The surface this binder covered ran from a helix carrying an exposed tryptophan, across a group of polar and aromatic strand residues, to a proline-rich loop. It belonged to a bacterial AraC effector-binding domain-containing protein, and the 69-residue minibinder lay against it mainly through its second helix. All structures and binding outcomes here were computed predictions, not laboratory measurements.

Target sequence: MRESDVRIVRLEPMRVAYTLGFGTSPEAEAWGKLLAWAKDKGLLDNFKGHRLFGFNNPDPVPGNPNYGYEQWITVGPDAEPEGEVQVKEFDGGLYAVVRTKLSEITESWQNLAAWVSDGKYEFASNQCLEECLGFTGGVPDLETEFDLYAPIKE

Starting binder: SIEEELKAQIKKAEEQLKTVREKIKEVDAETGDSESAIKKNKLLKPALLKHEIFLEKKLKELKEELAAQ

Predicted starting complex, target first:
Amino acid sequence: MRESDVRIVRLEPMRVAYTLGFGTSPEAEAWGKLLAWAKDKGLLDNFKGHRLFGFNNPDPVPGNPNYGYEQWITVGPDAEPEGEVQVKEFDGGLYAVVRTKLSEITESWQNLAAWVSDGKYEFASNQCLEECLGFTGGVPDLETEFDLYAPIKE
Amino acid sequence: SIEEELKAQIKKAEEQLKTVREKIKEVDAETGDSESAIKKNKLLKPALLKHEIFLEKKLKELKEELAAQ
Repeated sequence: MRESDVRIVRLEPMRVAYTLGFGTSPEAEAWGKLLAWAKDKGLLDNFKGHRLFGFNNPDPVPGNPNYGYEQWITVGPDAEPEGEVQVKEFDGGLYAVVRTKLSEITESWQNLAAWVSDGKYEFASNQCLEECLGFTGGVPDLETEFDLYAPIKE
Repeated sequence: SIEEELKAQIKKAEEQLKTVREKIKEVDAETGDSESAIKKNKLLKPALLKHEIFLEKKLKELKEELAAQ
């Protein structure tokens, strides 16, 4: 990864609907529940107007193949919790961001973390995020692009 | 052939797994006690562990498929 590929982005506050998955493939579980809900709500007809973020919750730990994943979709003010789908406000924050493909995501996290560590910004304590780009109606595949968000402070 | 392709995928995944495990060892051996080092590893180690989980699962599936040929 070239250093010129890292961008500094301030995320604005946003309202998100979200789901949780847990297991050896928690991303698929969380994504599936959220997509079923979004389809039921007609959000897939105007899907390009929504952003998709995710992160581990809880993080994996050594020796345990089970971990969690939290999957978000941005929603309007009228969205309400339903079943396993919850709703919350995200306050935003300052991030160092890099574009990757799912197939390269681990190396991209390594390079982004090194970039922040070696640069003028300090890591913040906010949750990191993975933004899915190029959504095609299903769970991401290895060619799907993501933006990776490392939390920073000046 | 299908069998030759599966063996190549297994070898590639095994090499990737070795690399990920080496990186986990490097992160675990890092002795920084600064707030920055702690936050860096809090970001990086989960990504490495998740990749290890994925590769172990992929290898199991590929080996089962190969055995079924």

Each trial edited the baseline, meaning the best design up to that point, and was compared with it. Edits always refer to the binder.

Trial 1 was L43V/K50F, and predicted binding went down sharply. In the baseline, binder Leu43 sat against the target's Trp109, Phe123 and Cys128, while Lys50 formed a salt bridge with target Glu27, hydrogen-bonded to Asn56 and lay against Tyr67. The variant could not be placed reliably. Valine has less reach and phenylalanine cannot make those polar bonds, so either might have been responsible.

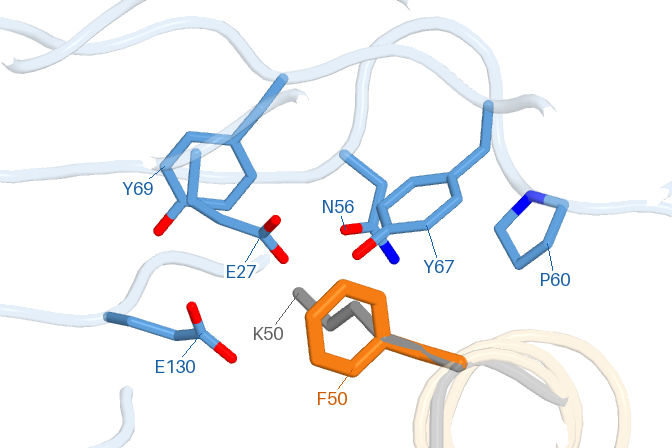
K50F laid onto the earlier design's pose near target Glu27, Asn56 and Tyr67, with the old side chain gray, the new one orange and target residues blue. Throughout, dashed lines are the polar contacts of just the one model drawn; the text counts only contacts that most of the models share.

With L43M/A47P introduced in trial 2, the modelled affinity held about steady, and the baseline was kept. Met43 retained leucine's partners and also reached target Ala113 and Ala150, while Pro47 stayed on Trp109 and added Thr106. A flexible hydrophobic chain seemed acceptable at 43, although the extra contacts brought no net gain.

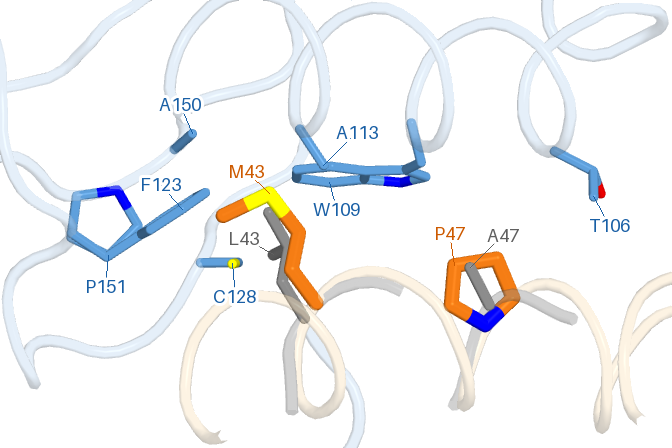
L43M/A47P with target Thr106, Trp109, Ala113, Phe123, Cys128 and Ala150.

L43N/K50H, in trial 3, probably impaired binding severely, going by the prediction. No dependable arrangement of the complex emerged. Asparagine would bring a polar amide to a greasy patch, and histidine is shorter than lysine and usually uncharged. Both were plausible liabilities.

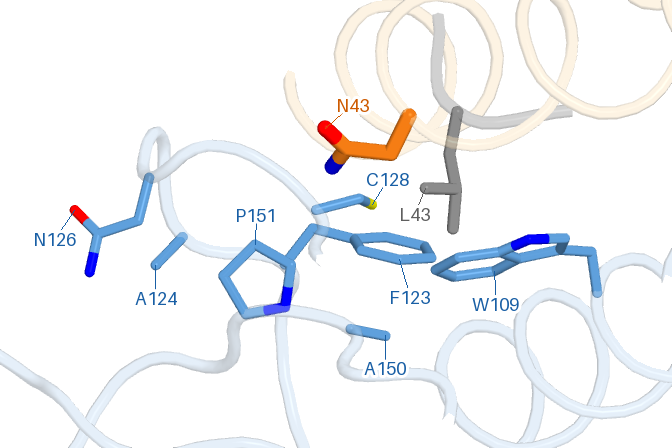
L43N with target Trp109, Phe123 and Cys128.

Given K50R/K57P, the trial 4 variant was expected to fall far short of the baseline in binding. Its position on the target was uncertain. Arginine preserved the charge at 50, whereas proline removed binder Lys57's hydrogen bond to target Ser25 and could have distorted the helix. This pair alone could not assign blame.

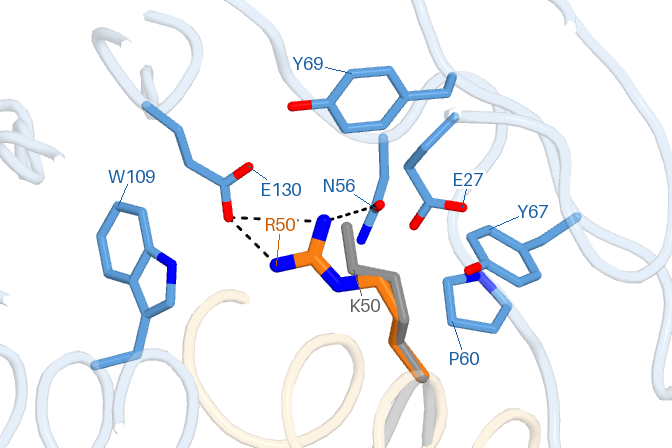
K50R with target Glu27, Asn56, Tyr67 and Glu130.

In trial 5, S36L/P46N seemed to hurt predicted binding. Binder Leu36 settled on target Phe123, which serine had only grazed, and Asn46 kept proline's contacts with Asp59 and Pro60 while hydrogen-bonding to Asp59. Binder Lys42 gained a salt bridge to Asp59 too, but Lys23 left target Gln110 and Lys40 left Phe123. This mixed exchange did not clearly explain the decline.

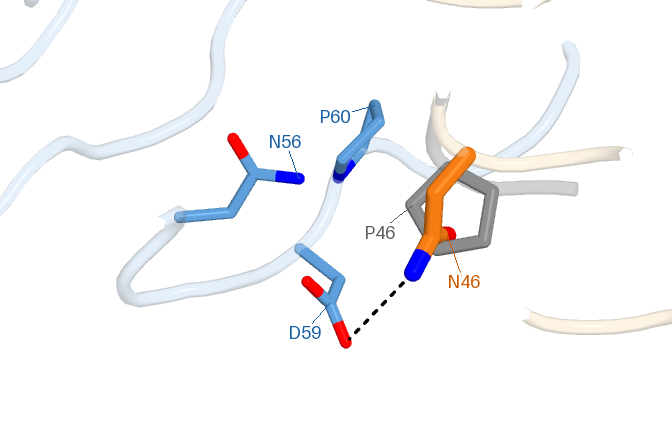
P46N with target Asn56, Asp59 and Pro60.

Trial 6 brought H51S/I53Y, and computed binding dropped steeply. Ser51 still touched target Thr106 but lacked histidine's hydrogen bond to it. Tyr53 bonded to the target backbone at Val61, Gly63 and Asn64 and stayed on Pro65, but gave up isoleucine's contact with Tyr67. The new loop bonds apparently did not make up for what was lost.

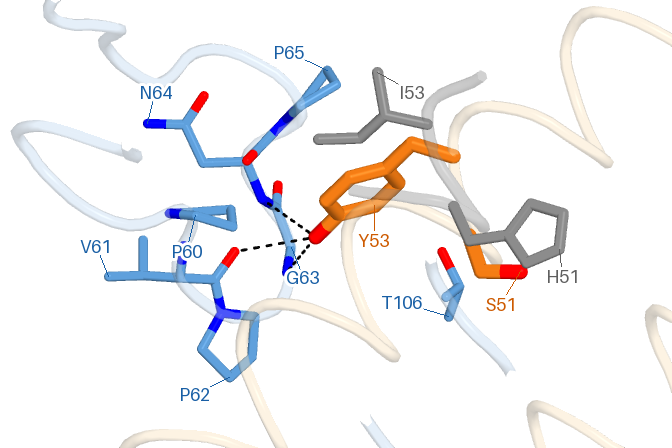
H51S/I53Y with target Thr106 and the loop from Pro60 to Pro65.

With L48H/K50Q in trial 7, the predicted affinity fell. Binder Leu48 had scarcely met target Thr106, and His48 hydrogen-bonded to Gln110 instead. Gln50 bonded to Glu27 and Asn56 but, being neutral, could not form a salt bridge. Binder His51 also lost its bond to Thr106, so the missing charge was only one candidate cause.

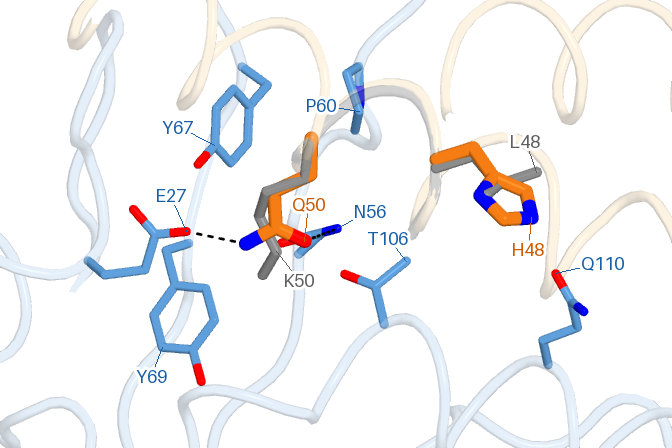
L48H/K50Q with target Glu27, Asn56, Tyr67, Thr106 and Gln110.

S36N/K39V, in trial 8, probably improved binding, according to the model, and became the baseline. Asn36 hydrogen-bonded to target Ser117, which serine had not reached. Binder Lys39 had bonded to the backbone of target Phe123 but sat near the like-charged Lys153, whereas Val39 nestled against Ala113, Val116 and Phe123. Binder Glu35 took over the backbone bond, and Ile38 and Lys42 closed in on Phe123 as Lys40 left it. Less repulsion and better hydrophobic packing were plausible reasons, though neither edit was tested alone.

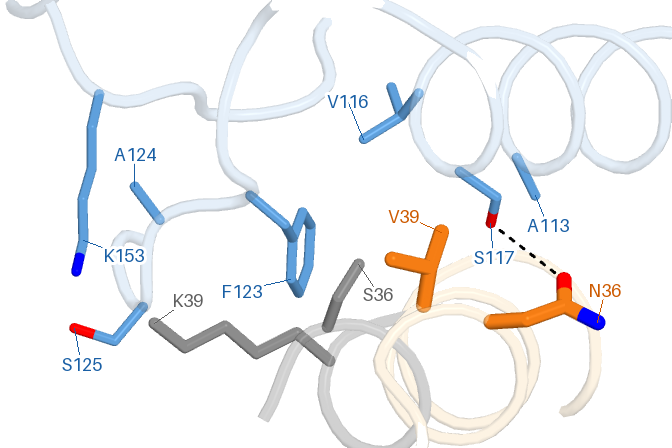
S36N/K39V with target Ala113, Val116, Ser117, Phe123 and Lys153.

Given L48P/K50M, the trial 9 variant was expected to bind far more weakly than the new baseline. The model found no convincing placement for it. Methionine resembles lysine in shape but lacks the charged tip that engaged target Glu27 and Asn56, and proline at 48 may have strained the binder's helix.

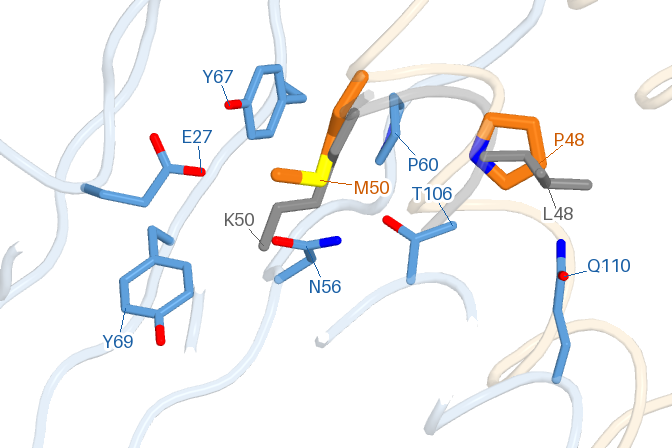
L48P/K50M with target Glu27, Asn56, Tyr67, Thr106 and Gln110.

In trial 10, K23M/N36D seemed not to matter for predicted binding, so neither edit was kept. Met23 rested against target Gln110, where lysine had made a hydrogen bond, and Asp36 reproduced asparagine's bond to Ser117. Both residues can accept a hydrogen bond from a serine hydroxyl, which may explain the tolerance at 36.

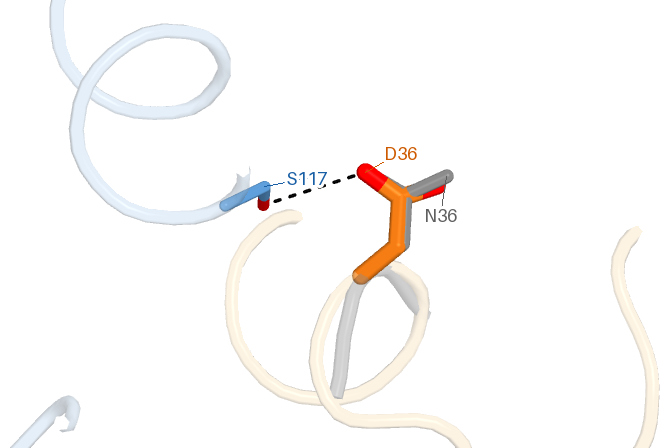
N36D with target Ser117.

Trial 11 was E35D/L43Y, and modelled binding went down by a wide margin. The shorter Asp35 no longer reached the backbone of target Phe123. Tyr43 kept Phe123 and Cys128 and added Pro151, but lost Trp109 and Ala113. Binder Ile38 also came off Phe123, and Val39 off Val116, suggesting that this whole stretch had loosened.

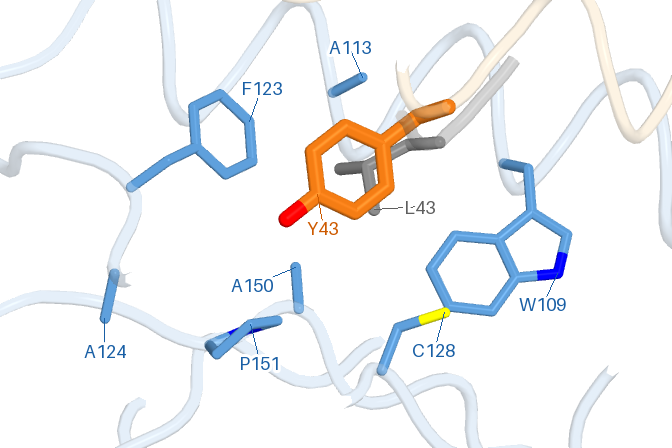
L43Y with target Trp109, Ala113, Phe123, Cys128 and Pro151.

With L48Y/K57I in trial 12, the computed affinity declined. Tyr48 lay against target Thr106 and hydrogen-bonded to Gln110. Ile57 still touched Thr24 but could not replace the bonds lysine made in this baseline to Thr24 and Ser25. Binder Ala47 lost contact with Thr106 as well, so the cost could have arisen at either site.

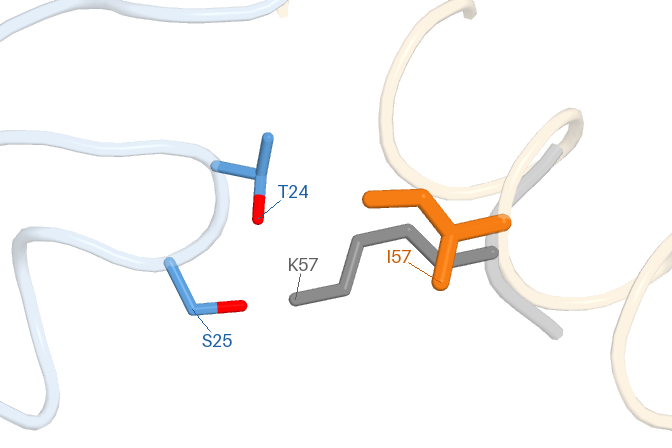
K57I with target Thr24 and Ser25.

K50W/I53W, in trial 13, probably impaired binding greatly, as modelled. With no trustworthy complex to inspect, the cause was a matter of inference. Bulky rings on neighbouring helical turns may have crowded the area around target Pro65 and Tyr67, and the charge at binder position 50 was gone.

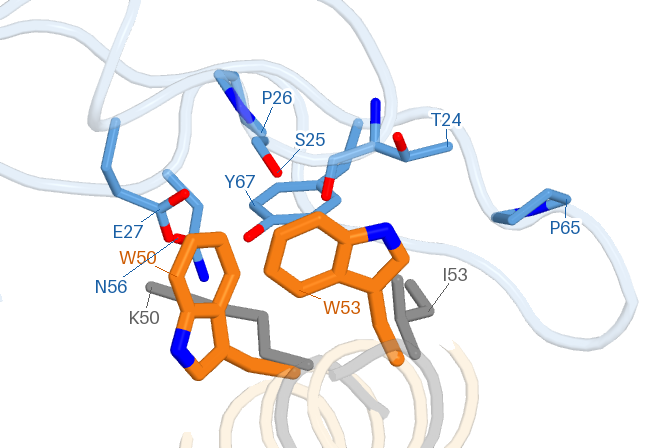
K50W/I53W laid onto the earlier design's pose near target Glu27, Asn56, Pro65 and Tyr67.

Given L44V/K50H, the trial 14 variant was expected to trail the baseline badly in binding. Val44 touched target Gln110, as leucine had. His50 hydrogen-bonded to Glu27 and Tyr67 but lost the salt bridge and the bond to Asn56, and binder Pro46 slipped off target Pro60. As with glutamine, hydrogen bonding seemed a poor substitute for charge, although valine may have contributed.

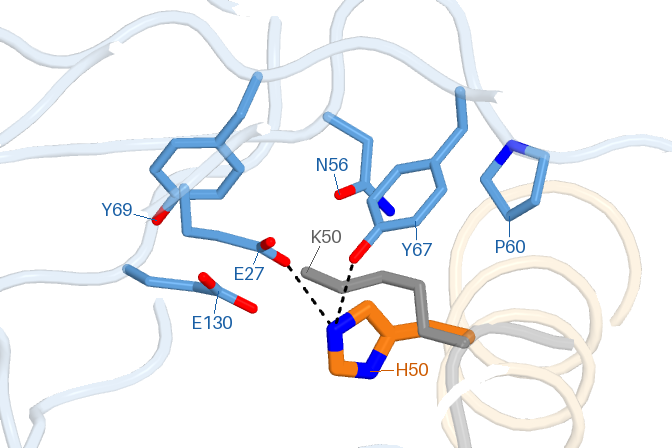
K50H with target Glu27, Asn56 and Tyr67.

In trial 15, L44F/K50R seemed to help predicted binding, and both edits were carried forward. Phe44 took leucine's place against target Gln110. Arg50 kept Asn56 and Tyr67 but formed its salt bridge with Glu130 instead of Glu27, and binder Ile53 gained contact with Thr24. Arginine's long, charged side chain evidently could fit here, making K57P the likelier culprit in trial 4, though the surrounding sequence differed. The gain could not be credited to either edit alone.

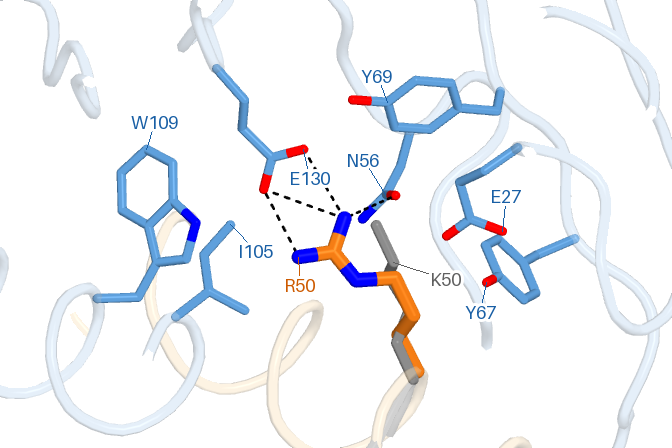
K50R with target Glu27, Asn56, Tyr67 and Glu130.

Trial 16 was K40R/L48Y, and predicted binding went down heavily. Neither lysine nor arginine at 40 held a lasting contact with the target. Tyr48 kept leucine's contact with target Thr106 and bonded to Gln110, while binder Lys23 lost its own bond to Gln110. Competition for that glutamine was possible, but the contacts hardly explained so large a drop.

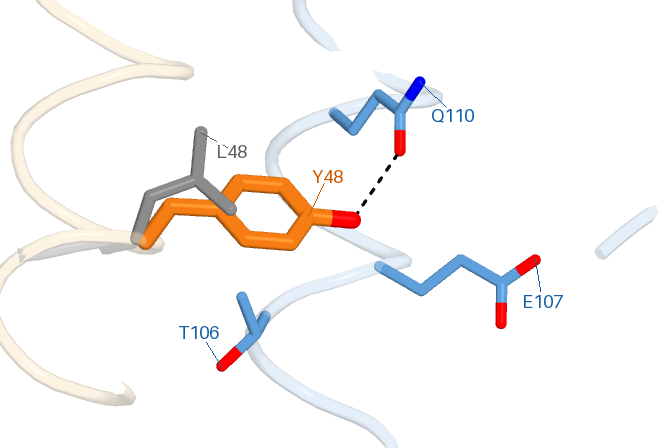
L48Y with target Thr106, Glu107 and Gln110.

The best design overall came from trial 15 and carried S36N/K39V/L44F/K50R. It had a confidently modelled interface and was predicted to bind far better than the start.

Final binder: SIEEELKAQIKKAEEQLKTVREKIKEVDAETGDSENAIVKNKLFKPALLRHEIFLEKKLKELKEELAAQ

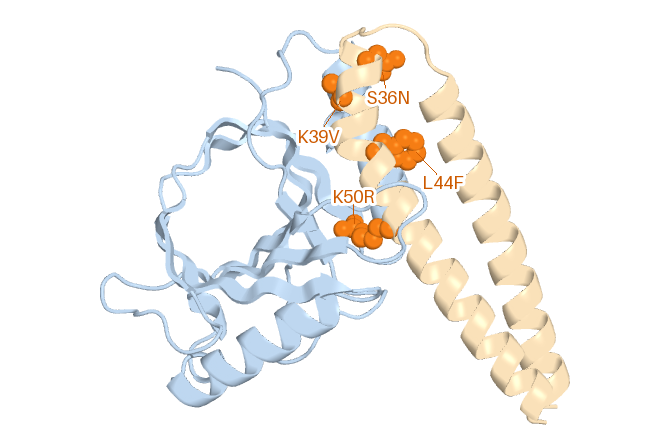
The final complex, with the target pale blue, the binder pale orange and side chains that differ from the start shown as orange spheres.

Taken together, the predictions favored a helix joining a hydrophobic patch to a charged site. At the patch around target Trp109, Ala113, Val116 and Phe123, they favored valine at binder position 39 and leucine or methionine at 43, supported by Glu35 reaching the Phe123 backbone and asparagine or aspartate at 36 bonding to Ser117. At position 50 they favored a long, positive side chain able to reach target Asn56 and either Glu27 or Glu130. The best design also placed Phe44 on target Gln110, His51 on Thr106, Pro46, Leu49 and Ile53 along the proline-rich loop, and Lys57 by Thr24 and Ser25.

The predictions argued against neutral residues at 50, against valine, asparagine or tyrosine at 43, against aromatic rings at 48 or 53, and against removing the hydrogen-bonding side chains at 51 and 57. Since every edit came paired with another, these were tendencies, with the firmest being to keep the positive charge at 50.